The target was a bacterial thioredoxin family protein. The site addressed by the binder, an antibody Fv, lay mostly in loops in the C-terminal half of the target chain.

Target sequence: MKIELLYFDGCPSYQALMPRLEALLAREGIEDEIELRQVETSEVAEDEGFLGSPTLRIDGEDVDPGAAARSDFGMKCRLYRSAEGAAGVPPEDWITEAVQRHKRKA

Starting design: VH: EVQLVQSGAEVKKPGSSVKVSCKASGYIFSDYVASWVRQAPGQGLEWMGEIFPGYGTIYYAQKFQGRVTITADESTSTAYMELSSLRSEDTAVYYCARGPISTNALDYWGQGTLVTVSS VL: NFMLTQPHSVSESPGKTVTISCTRSSGRIGRGSLQWYQQRPGSAPTTVIYRFNNRPSGVPDRFSGSIDSSSNSASLTISGLKTEDEADYYCQSLDVFSSALVFGGGTKLTVL

Predicted structure:
């Protein structure tokens, strides 16, 4: 299982996500390491399809089910919307669902 | 005291554009969404789009994609909505509204701006 | 993409209780939260319920909200009806996948 956390230093929300993500992966029995990837330029953001910081991908797939319809790439803070409003990190249930879906492929 | 004061009523010709302003006061503008909802005479509420000024993120209703532009000026705490290629069916009251980013609700509404499109 | 369906109109006598339904066409009723707005003629809407069952400050406790998973619907209940409750009522939710706010078609409440 490939776990990528893409970030931009101007948006520190990924720091709060890291310990929660580590705990979640441990509960799911996932031993794979989190690959931290800094997005340093707007050109890289376009090339990577970076919707903003943080971006979390499981086996190359964004944990946000609405991400495929978006093309607003850039060096920016990312807004995640759920029943609980807007936040700077993805809801845990999106992460859990993505991890469990990709476990079936392993 | 929270206030949303909109620009005055407008009469427009088909094919033109209208830009409605919404000046906010009494709260931290960047902590709230600024949303635009219209209502044609005798009809229901129709969401047009919204901006999160603190994030710079803008969402548009699919129906209005390509005709509506939503902006905000944080220095004046003012949101703007511009609707282009106006048609008679665009005759409506246009509301701005705010909502806390921690909810999906619109908790304060402006007074509305009547836009009439007629030849 | 989903719709929120409301009855076109409801009526009831002063002092009685009315319930206005809001049914979601696809996906779970609670997924984007659920709000209710009141709009009196010639006025801007005001919020009477947010996040299923919360009342903003100044909204009387005779206004209440609920959801019912089995019918995939939400309800606004107004007890002790007053003539001033005569208004249009709209439910609203978020489509979390498109980030669009979705309004119901509205319900005209008549107090006879």
């Amino acid at each position: 299982m490939k776990i990528e956390l893409l970030y931009f230093d101007g948006c520190p929300s990924y720091q709060a996500l890291m310990p929660r993500l580590e705990a979640l992966l441990a509960r799911e029995g996932i031993e794979d390491e989190i690959e931290l990837r800094q997005v340093e330029t707007s050109e890289v953001a376009e090339d990577e399809g970076f919707l903003g910081s943080p971006t979390l991908r499981i086996d190359g797939e964004d944990v946000d089910p609405g991400a495929a319809a978006r093309s607003d790439f850039g060096m920016k803070c990312r807004l995640y919307r759920s029943a609980e409003g807007a936040a700077g990190v993805p809801p845990e249930d999106w992460i859990t669902e993505a991890v469990q879906r990709h476990k079936r492929k392993a | 005291e929270v206030q949303l004061v909109q620009s005055g009523a407008e009469v427009k010709k088909p094919g033109s554009s209208v830009k409605v302003s919404c000046k906010a006061s009494g709260y931290i503008f960047s902590d709230y969404v600024a949303s635009w909802v219209r209502q044609a005479p005798g009809q229901g509420l129709e969401w047009m789009g919204e901006i999160f000024p603190g994030y710079g993120t803008i969402y548009y209703a699919q129906k209005f994609q390509g005709r509506v532009t939503i902006t905000a000026d944080e220095s004046t705490s003012t949101a703007y909505m511009e609707l282009s290629s106006l048609r008679s069916e665009d005759t409506a009251v246009y509301y701005c509204a705010r909502g806390p980013i921690s909810t999906n609700a619109l908790d304060y509404w402006g007074q509305g701006t009547l836009v009439t499109v007629s030849s | 993409n989903f719709m929120l369906t409301q009855p076109h109109s409801v009526s009831e006598s002063p002092g009685k209780t009315v319930t206005i339904s809001c049914t979601r066409s696809s996906g779970r009723i609670g997924r984007g939260s659920l709000q209710w707005y009141q709009q009196r003629p010639g006025s801007a809407p005001t919020t009477v319920i947010y996040r299923f069952n919360n009342r903003p400050s100044g909204v009387p406790d005779r206004f209440s909200g609920s959801i019912d998973s089995s019918s995939n619907s939400a309800s606004l209940t107004i007890s002790g009806l007053k003539t001033e409750d005569e208004a249009d009522y709209y439910c609203q939710s978020l489509d979390v996948f498109s980030s669009a706010l979705v309004f119901g078609g509205g319900t005209k409440l008549t107090v006879l």

Numbering is sequential along each chain and follows no antibody scheme. All structures and effects on binding were computed from a model's assessment of the interface, and none was measured.

In the starting design, heavy-chain E50 formed a salt bridge with target R81, while heavy-chain F52, Y55, T57 and Y59 gathered around target L79. Heavy-chain I101 and N104 hydrogen-bonded to the target backbone at A86 and S82, respectively. The light chain reached target P65 and R81 to A83.

Trial 1 made the edit light-chain S33→T, and predicted binding was far weaker. This CDR-L1 serine had only grazed target A83, and the threonine variant could not be placed reliably on the target. The extra methyl group may have been hard to accommodate, although so light a contact did not explain so large a loss.

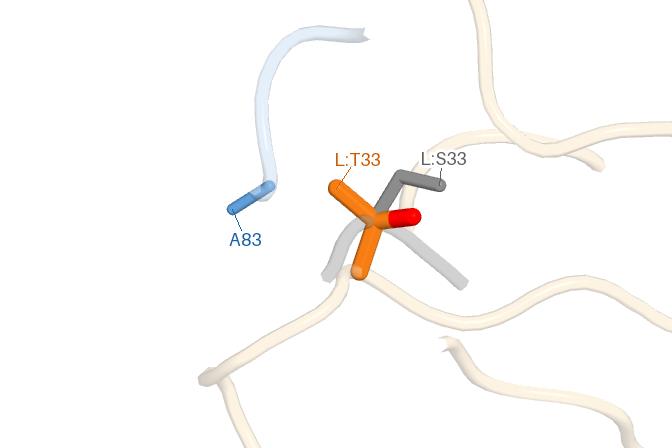
Light-chain S33→T beside target A83, with the old side chain gray, the new one orange and the target blue. The close-ups each come from a single predicted structure, whose polar contacts are dashed; a bond that most other predictions lack is treated as absent in the text.

Trial 2 combined heavy-chain Y55→F and S102→D with light-chain F97→I and S99→N. Predicted affinity increased, and this design became the parent, the running best on which further edits were made. Without its hydroxyl, heavy-chain residue 55 still rested on target L79 but no longer on C77, and heavy-chain D102 skimmed target E84 and G85 as the serine had. Light-chain I97 kept the contact with target P65, while light-chain N99 retained a backbone hydrogen bond to target R81 and added packing against it. That packing may have helped, but no single edit could be credited.

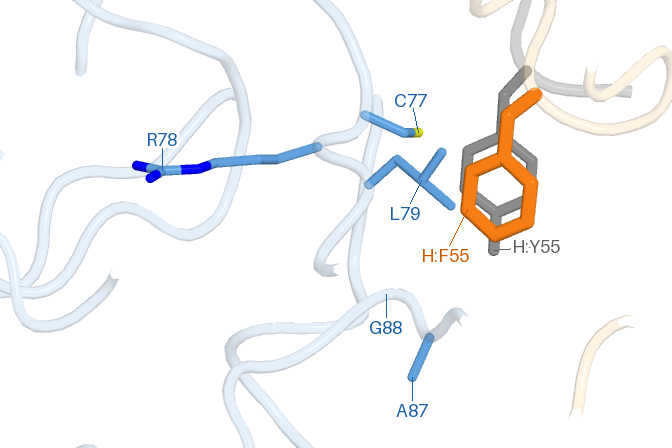
Heavy-chain Y55→F with target C77, R78, L79, A87 and G88.

In trial 3, heavy-chain E50→V, F52→N and F55→E, together with light-chain G32→I, sharply decreased predicted affinity. In the parent, the three CDR-H2 residues had supplied the salt bridge to target R81 and aromatic cover for target L79, and light-chain G32 had brushed target A83. No dependable pose emerged for the variant. Removing a charge partner while putting polar groups around a leucine was a plausible cause, though the effects were not separated.

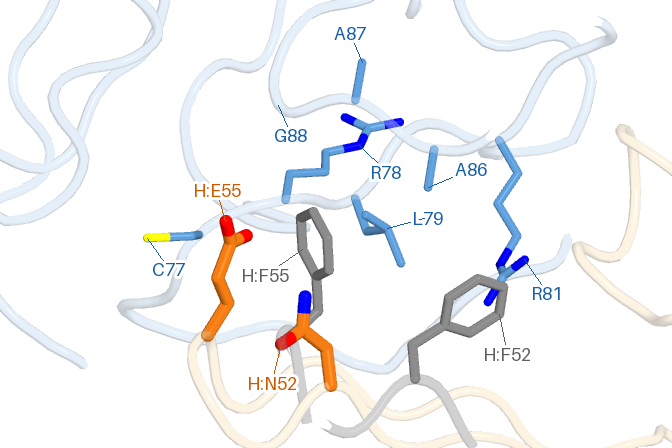
Heavy-chain F52→N and F55→E with target residues including L79, R81 and A86.

Trial 4, heavy-chain I101→L, left predicted binding about the same, and the parent was retained. Both versions of this CDR-H3 residue made a backbone-to-backbone hydrogen bond with target A86. Such a bond uses no side-chain atoms, which probably explained the tolerance.

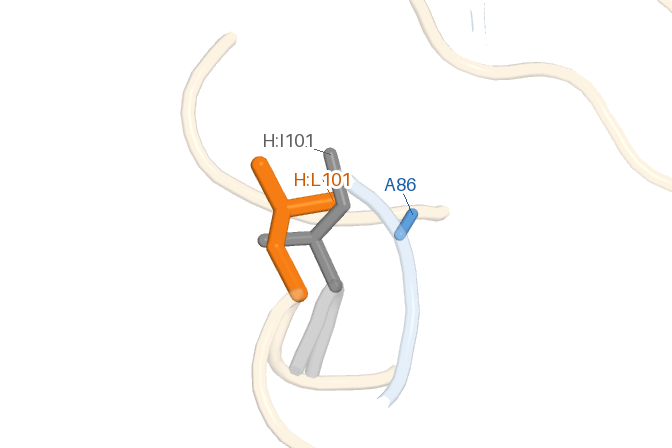
Heavy-chain I101→L beside target A86.

Trial 5 introduced heavy-chain F55→L and light-chain G30→F, R31→I and V96→W. Predicted binding became much weaker. Heavy-chain F55 had lain against target L79, whereas the three light-chain residues had made only glancing contacts around target P65 and R81 to A83. Large rings may have crowded this edge of the site, but the variant's pose was too uncertain to show it.

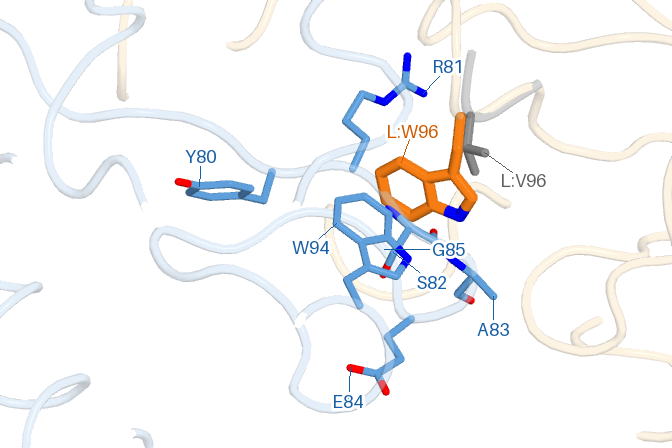
Light-chain V96→W, with the variant laid onto the earlier design's pose, near target Y80 to G85 and W94.

Predicted affinity was next assessed for trial 6, heavy-chain D102→G with light-chain G30→D, G32→T and V96→L, and it decreased. Heavy-chain G102 and light-chain T32 remained marginal to the interface, and light-chain D30 had no steady partner. Light-chain L96 settled against target S82, but light-chain L94 lost its packing there, as did light-chain S33 at target A83. New heavy-chain contacts with target R70, C77 and G88 apparently did not compensate.

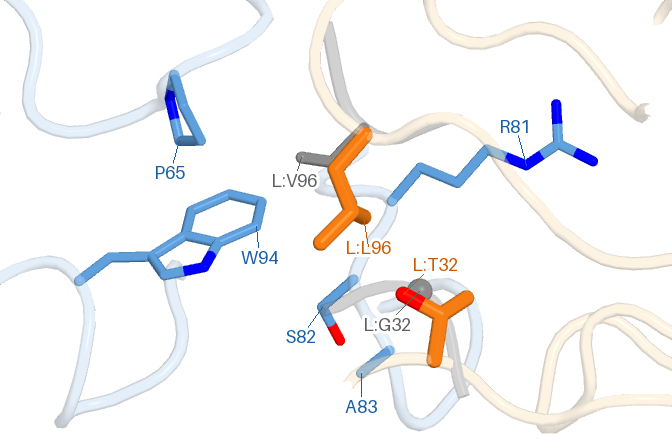
Light-chain V96→L and G32→T with target P65, R81, S82, A83 and W94.

Trial 7 tested light-chain V96→S alone, which weakened predicted binding. The CDR-L3 valine had sat loosely among target P65, G66, R81 and S82, and the serine was similarly loose near target D64, G66, R81 and W94. Light-chain R31 gained a backbone hydrogen bond with target A83, and light-chain I97 gained packing on target G66, so the contacts offered no clear explanation. A small nonpolar group may have suited this space better than a hydroxyl.

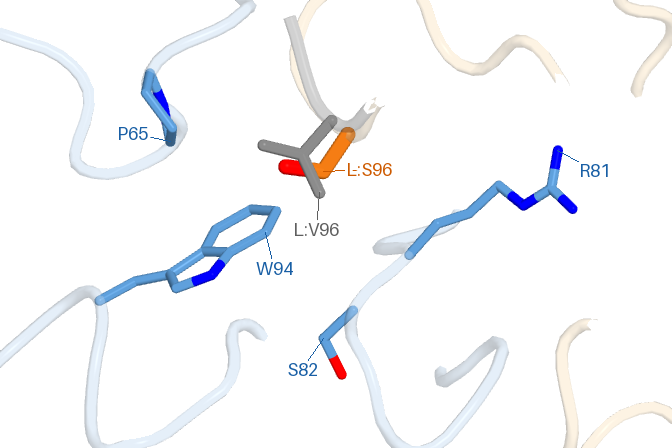
Light-chain V96→S with target P65, R81, S82 and W94.

With heavy-chain S30→N, G56→D and I101→L in trial 8, predicted binding was stronger, and all three edits were carried forward. Heavy-chain residue 30 made no lasting target contact before or after, and heavy-chain L101 preserved the bond to target A86. Heavy-chain D56 came within reach of target K76, and heavy-chain Y59 gained packing on target R70. Since I101→L alone had been neutral, attraction between the new carboxylate and the lysine was a reasonable but unproven explanation.

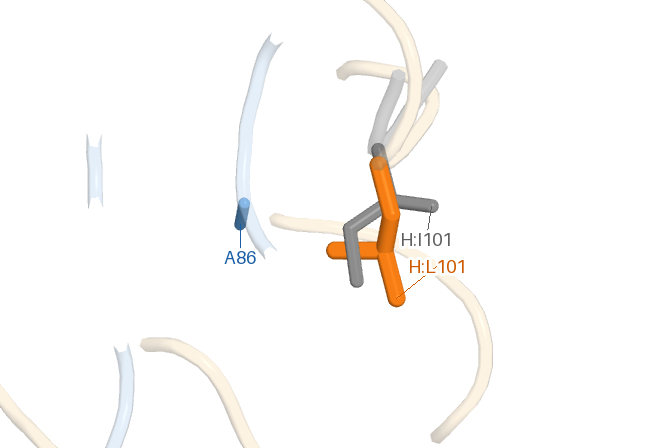
Heavy-chain I101→L and the neighboring target A86.

Trial 9 paired heavy-chain F52→D and T103→I with light-chain S33→R and I97→L, and predicted affinity decreased greatly. The heavy-chain F52 ring had covered target L79, R81 and A86, whereas the aspartate scarcely reached L79. Heavy-chain residue 103 lost its faint contacts, and heavy-chain L101 lost its bond to target A86. Light-chain L97 stayed on target P65, and light-chain R33 added hydrogen bonds to the target backbone at S82 and G85. Loss of the central ring may have outweighed those gains.

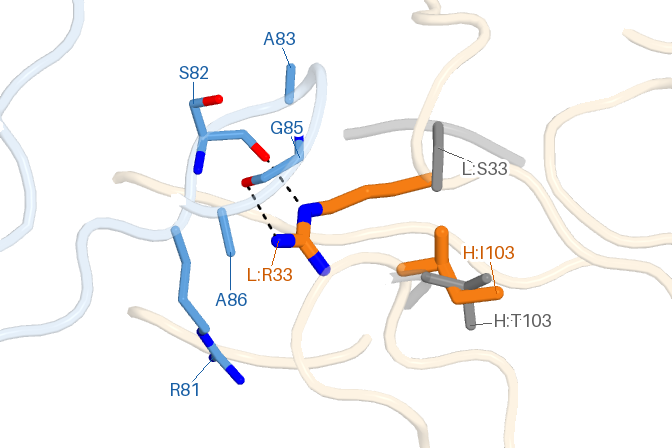
Light-chain S33→R and heavy-chain T103→I, with the old binder laid onto the new pose, near target R81, S82, A83, G85 and A86.

The single edit of trial 10, heavy-chain N104→R, made predicted binding far weaker. The asparagine had hydrogen-bonded to the backbone of target S82, and the variant had no trustworthy pose. Arginine was probably too long for this position, and its charge may have been unfavorable near target R81.

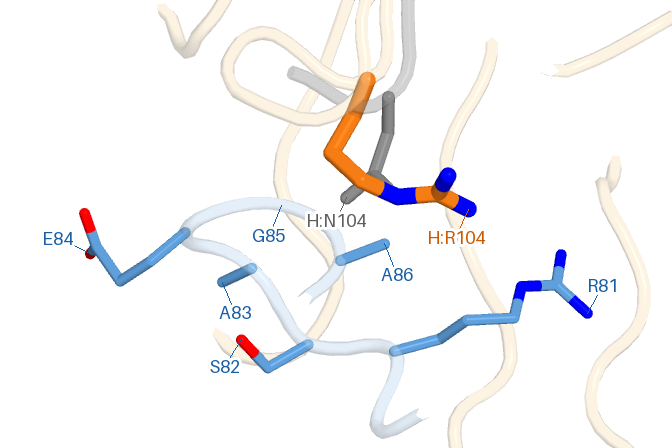
Heavy-chain N104→R alongside target R81 to A86.

In trial 11, heavy-chain Y59→I increased predicted affinity and gave a new parent. The CDR-H2 tyrosine had touched target R70, L79 and R81, while isoleucine packed only against R70. Elsewhere, hydrogen bonds appeared from heavy-chain T57 to target K76 and from heavy-chain N104 to target R81, and heavy-chain L101 packed against target A86. The smaller side chain may have let the surrounding loops seat more closely.

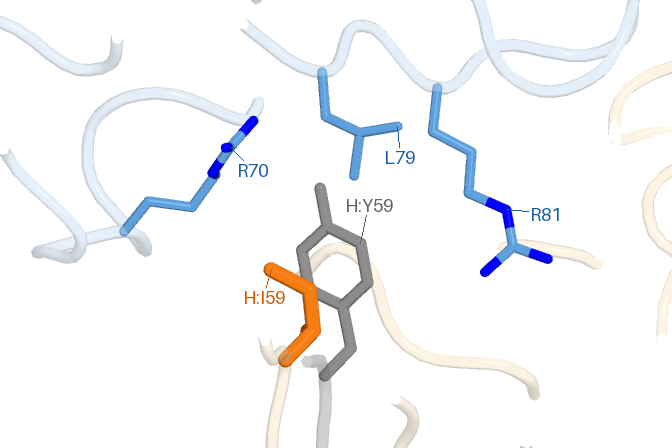
Heavy-chain Y59→I with target R70, L79 and R81.

Trial 12 made the edit heavy-chain N104→S, and predicted affinity decreased. Asparagine had bonded to both target R81 and the backbone of target S82, but serine held no steady contact, presumably because it was too short. Together with the arginine result, this suggested that the position needed a polar group of a particular reach.

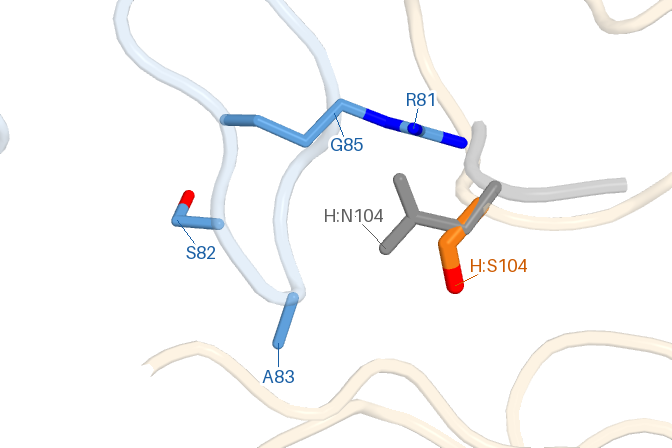
Heavy-chain N104→S with target R81, S82, A83 and G85.

Trial 13 brought in heavy-chain T57→Y and light-chain S98→W and N99→W, with much weaker predicted binding as the result. Heavy-chain Y57 exchanged the hydrogen bond to target K76 for one to the backbone of target L79. Light-chain W98 lay against target A69, and light-chain W99 spread over target R70, L79 and R81 but gave up the asparagine's bond to the target G66 backbone. Heavy-chain N104 also lost its bond to target R81. Broader packing seemed a poor substitute for these polar contacts.

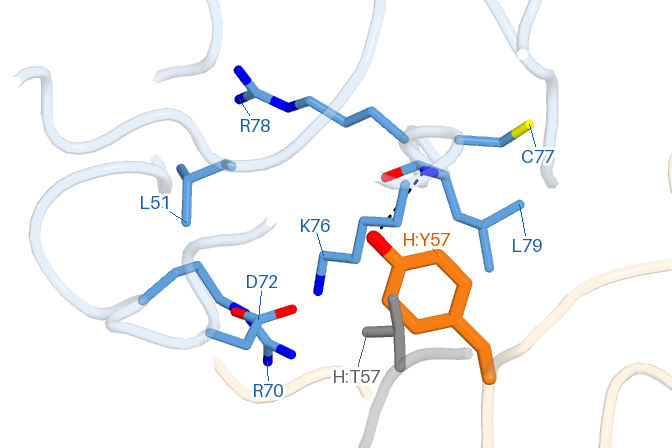
Heavy-chain T57→Y with target residues including R70, D72, K76 and L79.

After light-chain S33→G in trial 14, predicted affinity was essentially unchanged, and the edit was not kept. Packing on target A83 dwindled to a light touch, while heavy-chain T57 gained a hydrogen bond to target D72 and light-chain L101 met target R81. The serine side chain thus appeared dispensable, although threonine had been poorly tolerated in the starting design.

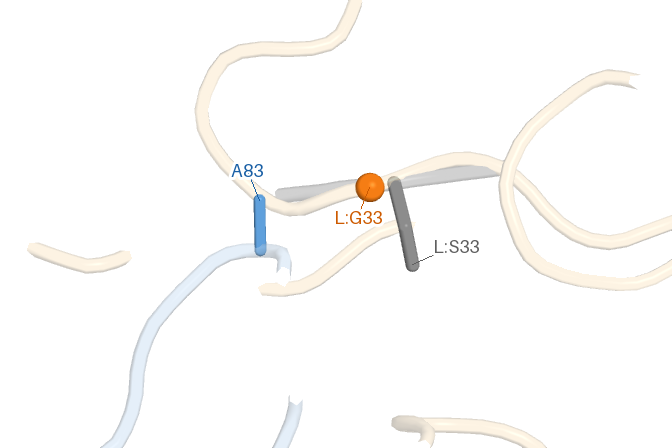
Light-chain S33→G beside target A83.

Trial 15 combined heavy-chain F55→Y and T57→I with light-chain I97→F. Predicted binding was far weaker than the parent's. Both heavy-chain residues stayed on target L79, but residue 55 lost its packing on target R78 and A87, and residue 57 lost the hydroxyl and its bond to target K76. Light-chain F97 covered target P65 and G66, while light-chain N99 lost its hold on target G66 and R70. The missing hydrogen bonds may have contributed, but no edit was tested alone.

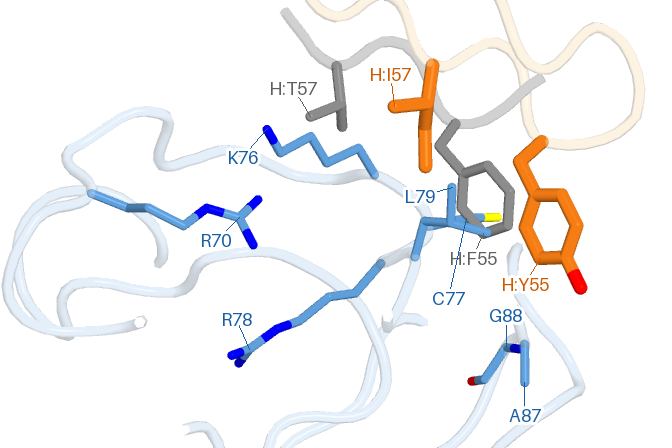
Heavy-chain F55→Y and T57→I with target residues including K76, R78, L79 and A87.

The best design overall came from trial 11, and its predicted binding was far stronger than that of the start, with a confidently modelled interface. It carried heavy-chain S30→N, Y55→F, G56→D, Y59→I, I101→L and S102→D, plus light-chain F97→I and S99→N.

Final design: VH: EVQLVQSGAEVKKPGSSVKVSCKASGYIFNDYVASWVRQAPGQGLEWMGEIFPGFDTIIYAQKFQGRVTITADESTSTAYMELSSLRSEDTAVYYCARGPLDTNALDYWGQGTLVTVSS VL: NFMLTQPHSVSESPGKTVTISCTRSSGRIGRGSLQWYQQRPGSAPTTVIYRFNNRPSGVPDRFSGSIDSSSNSASLTISGLKTEDEADYYCQSLDVISNALVFGGGTKLTVL

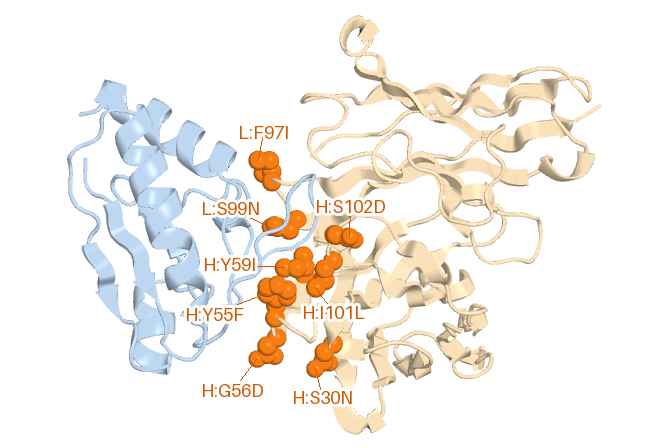
The whole final complex, with the target pale blue, the binder pale orange and the side chains that differ from the start as orange spheres.

Against this target, the predictions favored a binder built around target L79 and R81. On the heavy chain, this meant an acid at 50 to pair with target R81, phenylalanines at 52 and 55 over target L79, and asparagine at 104 to bond with target R81 and S82. Heavy-chain D56 and T57 offered polar partners near target K76, isoleucine was preferred to tyrosine at heavy-chain 59, and either isoleucine or leucine at heavy-chain 101 supported the backbone bond to target A86. On the light chain, the favored residues were modest in size: serine or glycine at 33, leucine at 94 against target R81 and S82, and valine at 96, isoleucine at 97 and asparagine at 99 along target P65 and G66. Single edits argued against arginine or serine at heavy-chain 104, threonine at light-chain 33 and serine at light-chain 96. With less certainty, combined edits argued against polar replacements for the heavy-chain phenylalanines, loss of heavy-chain E50 or T57, and bulky additions to the light-chain loops, even when these made new contacts.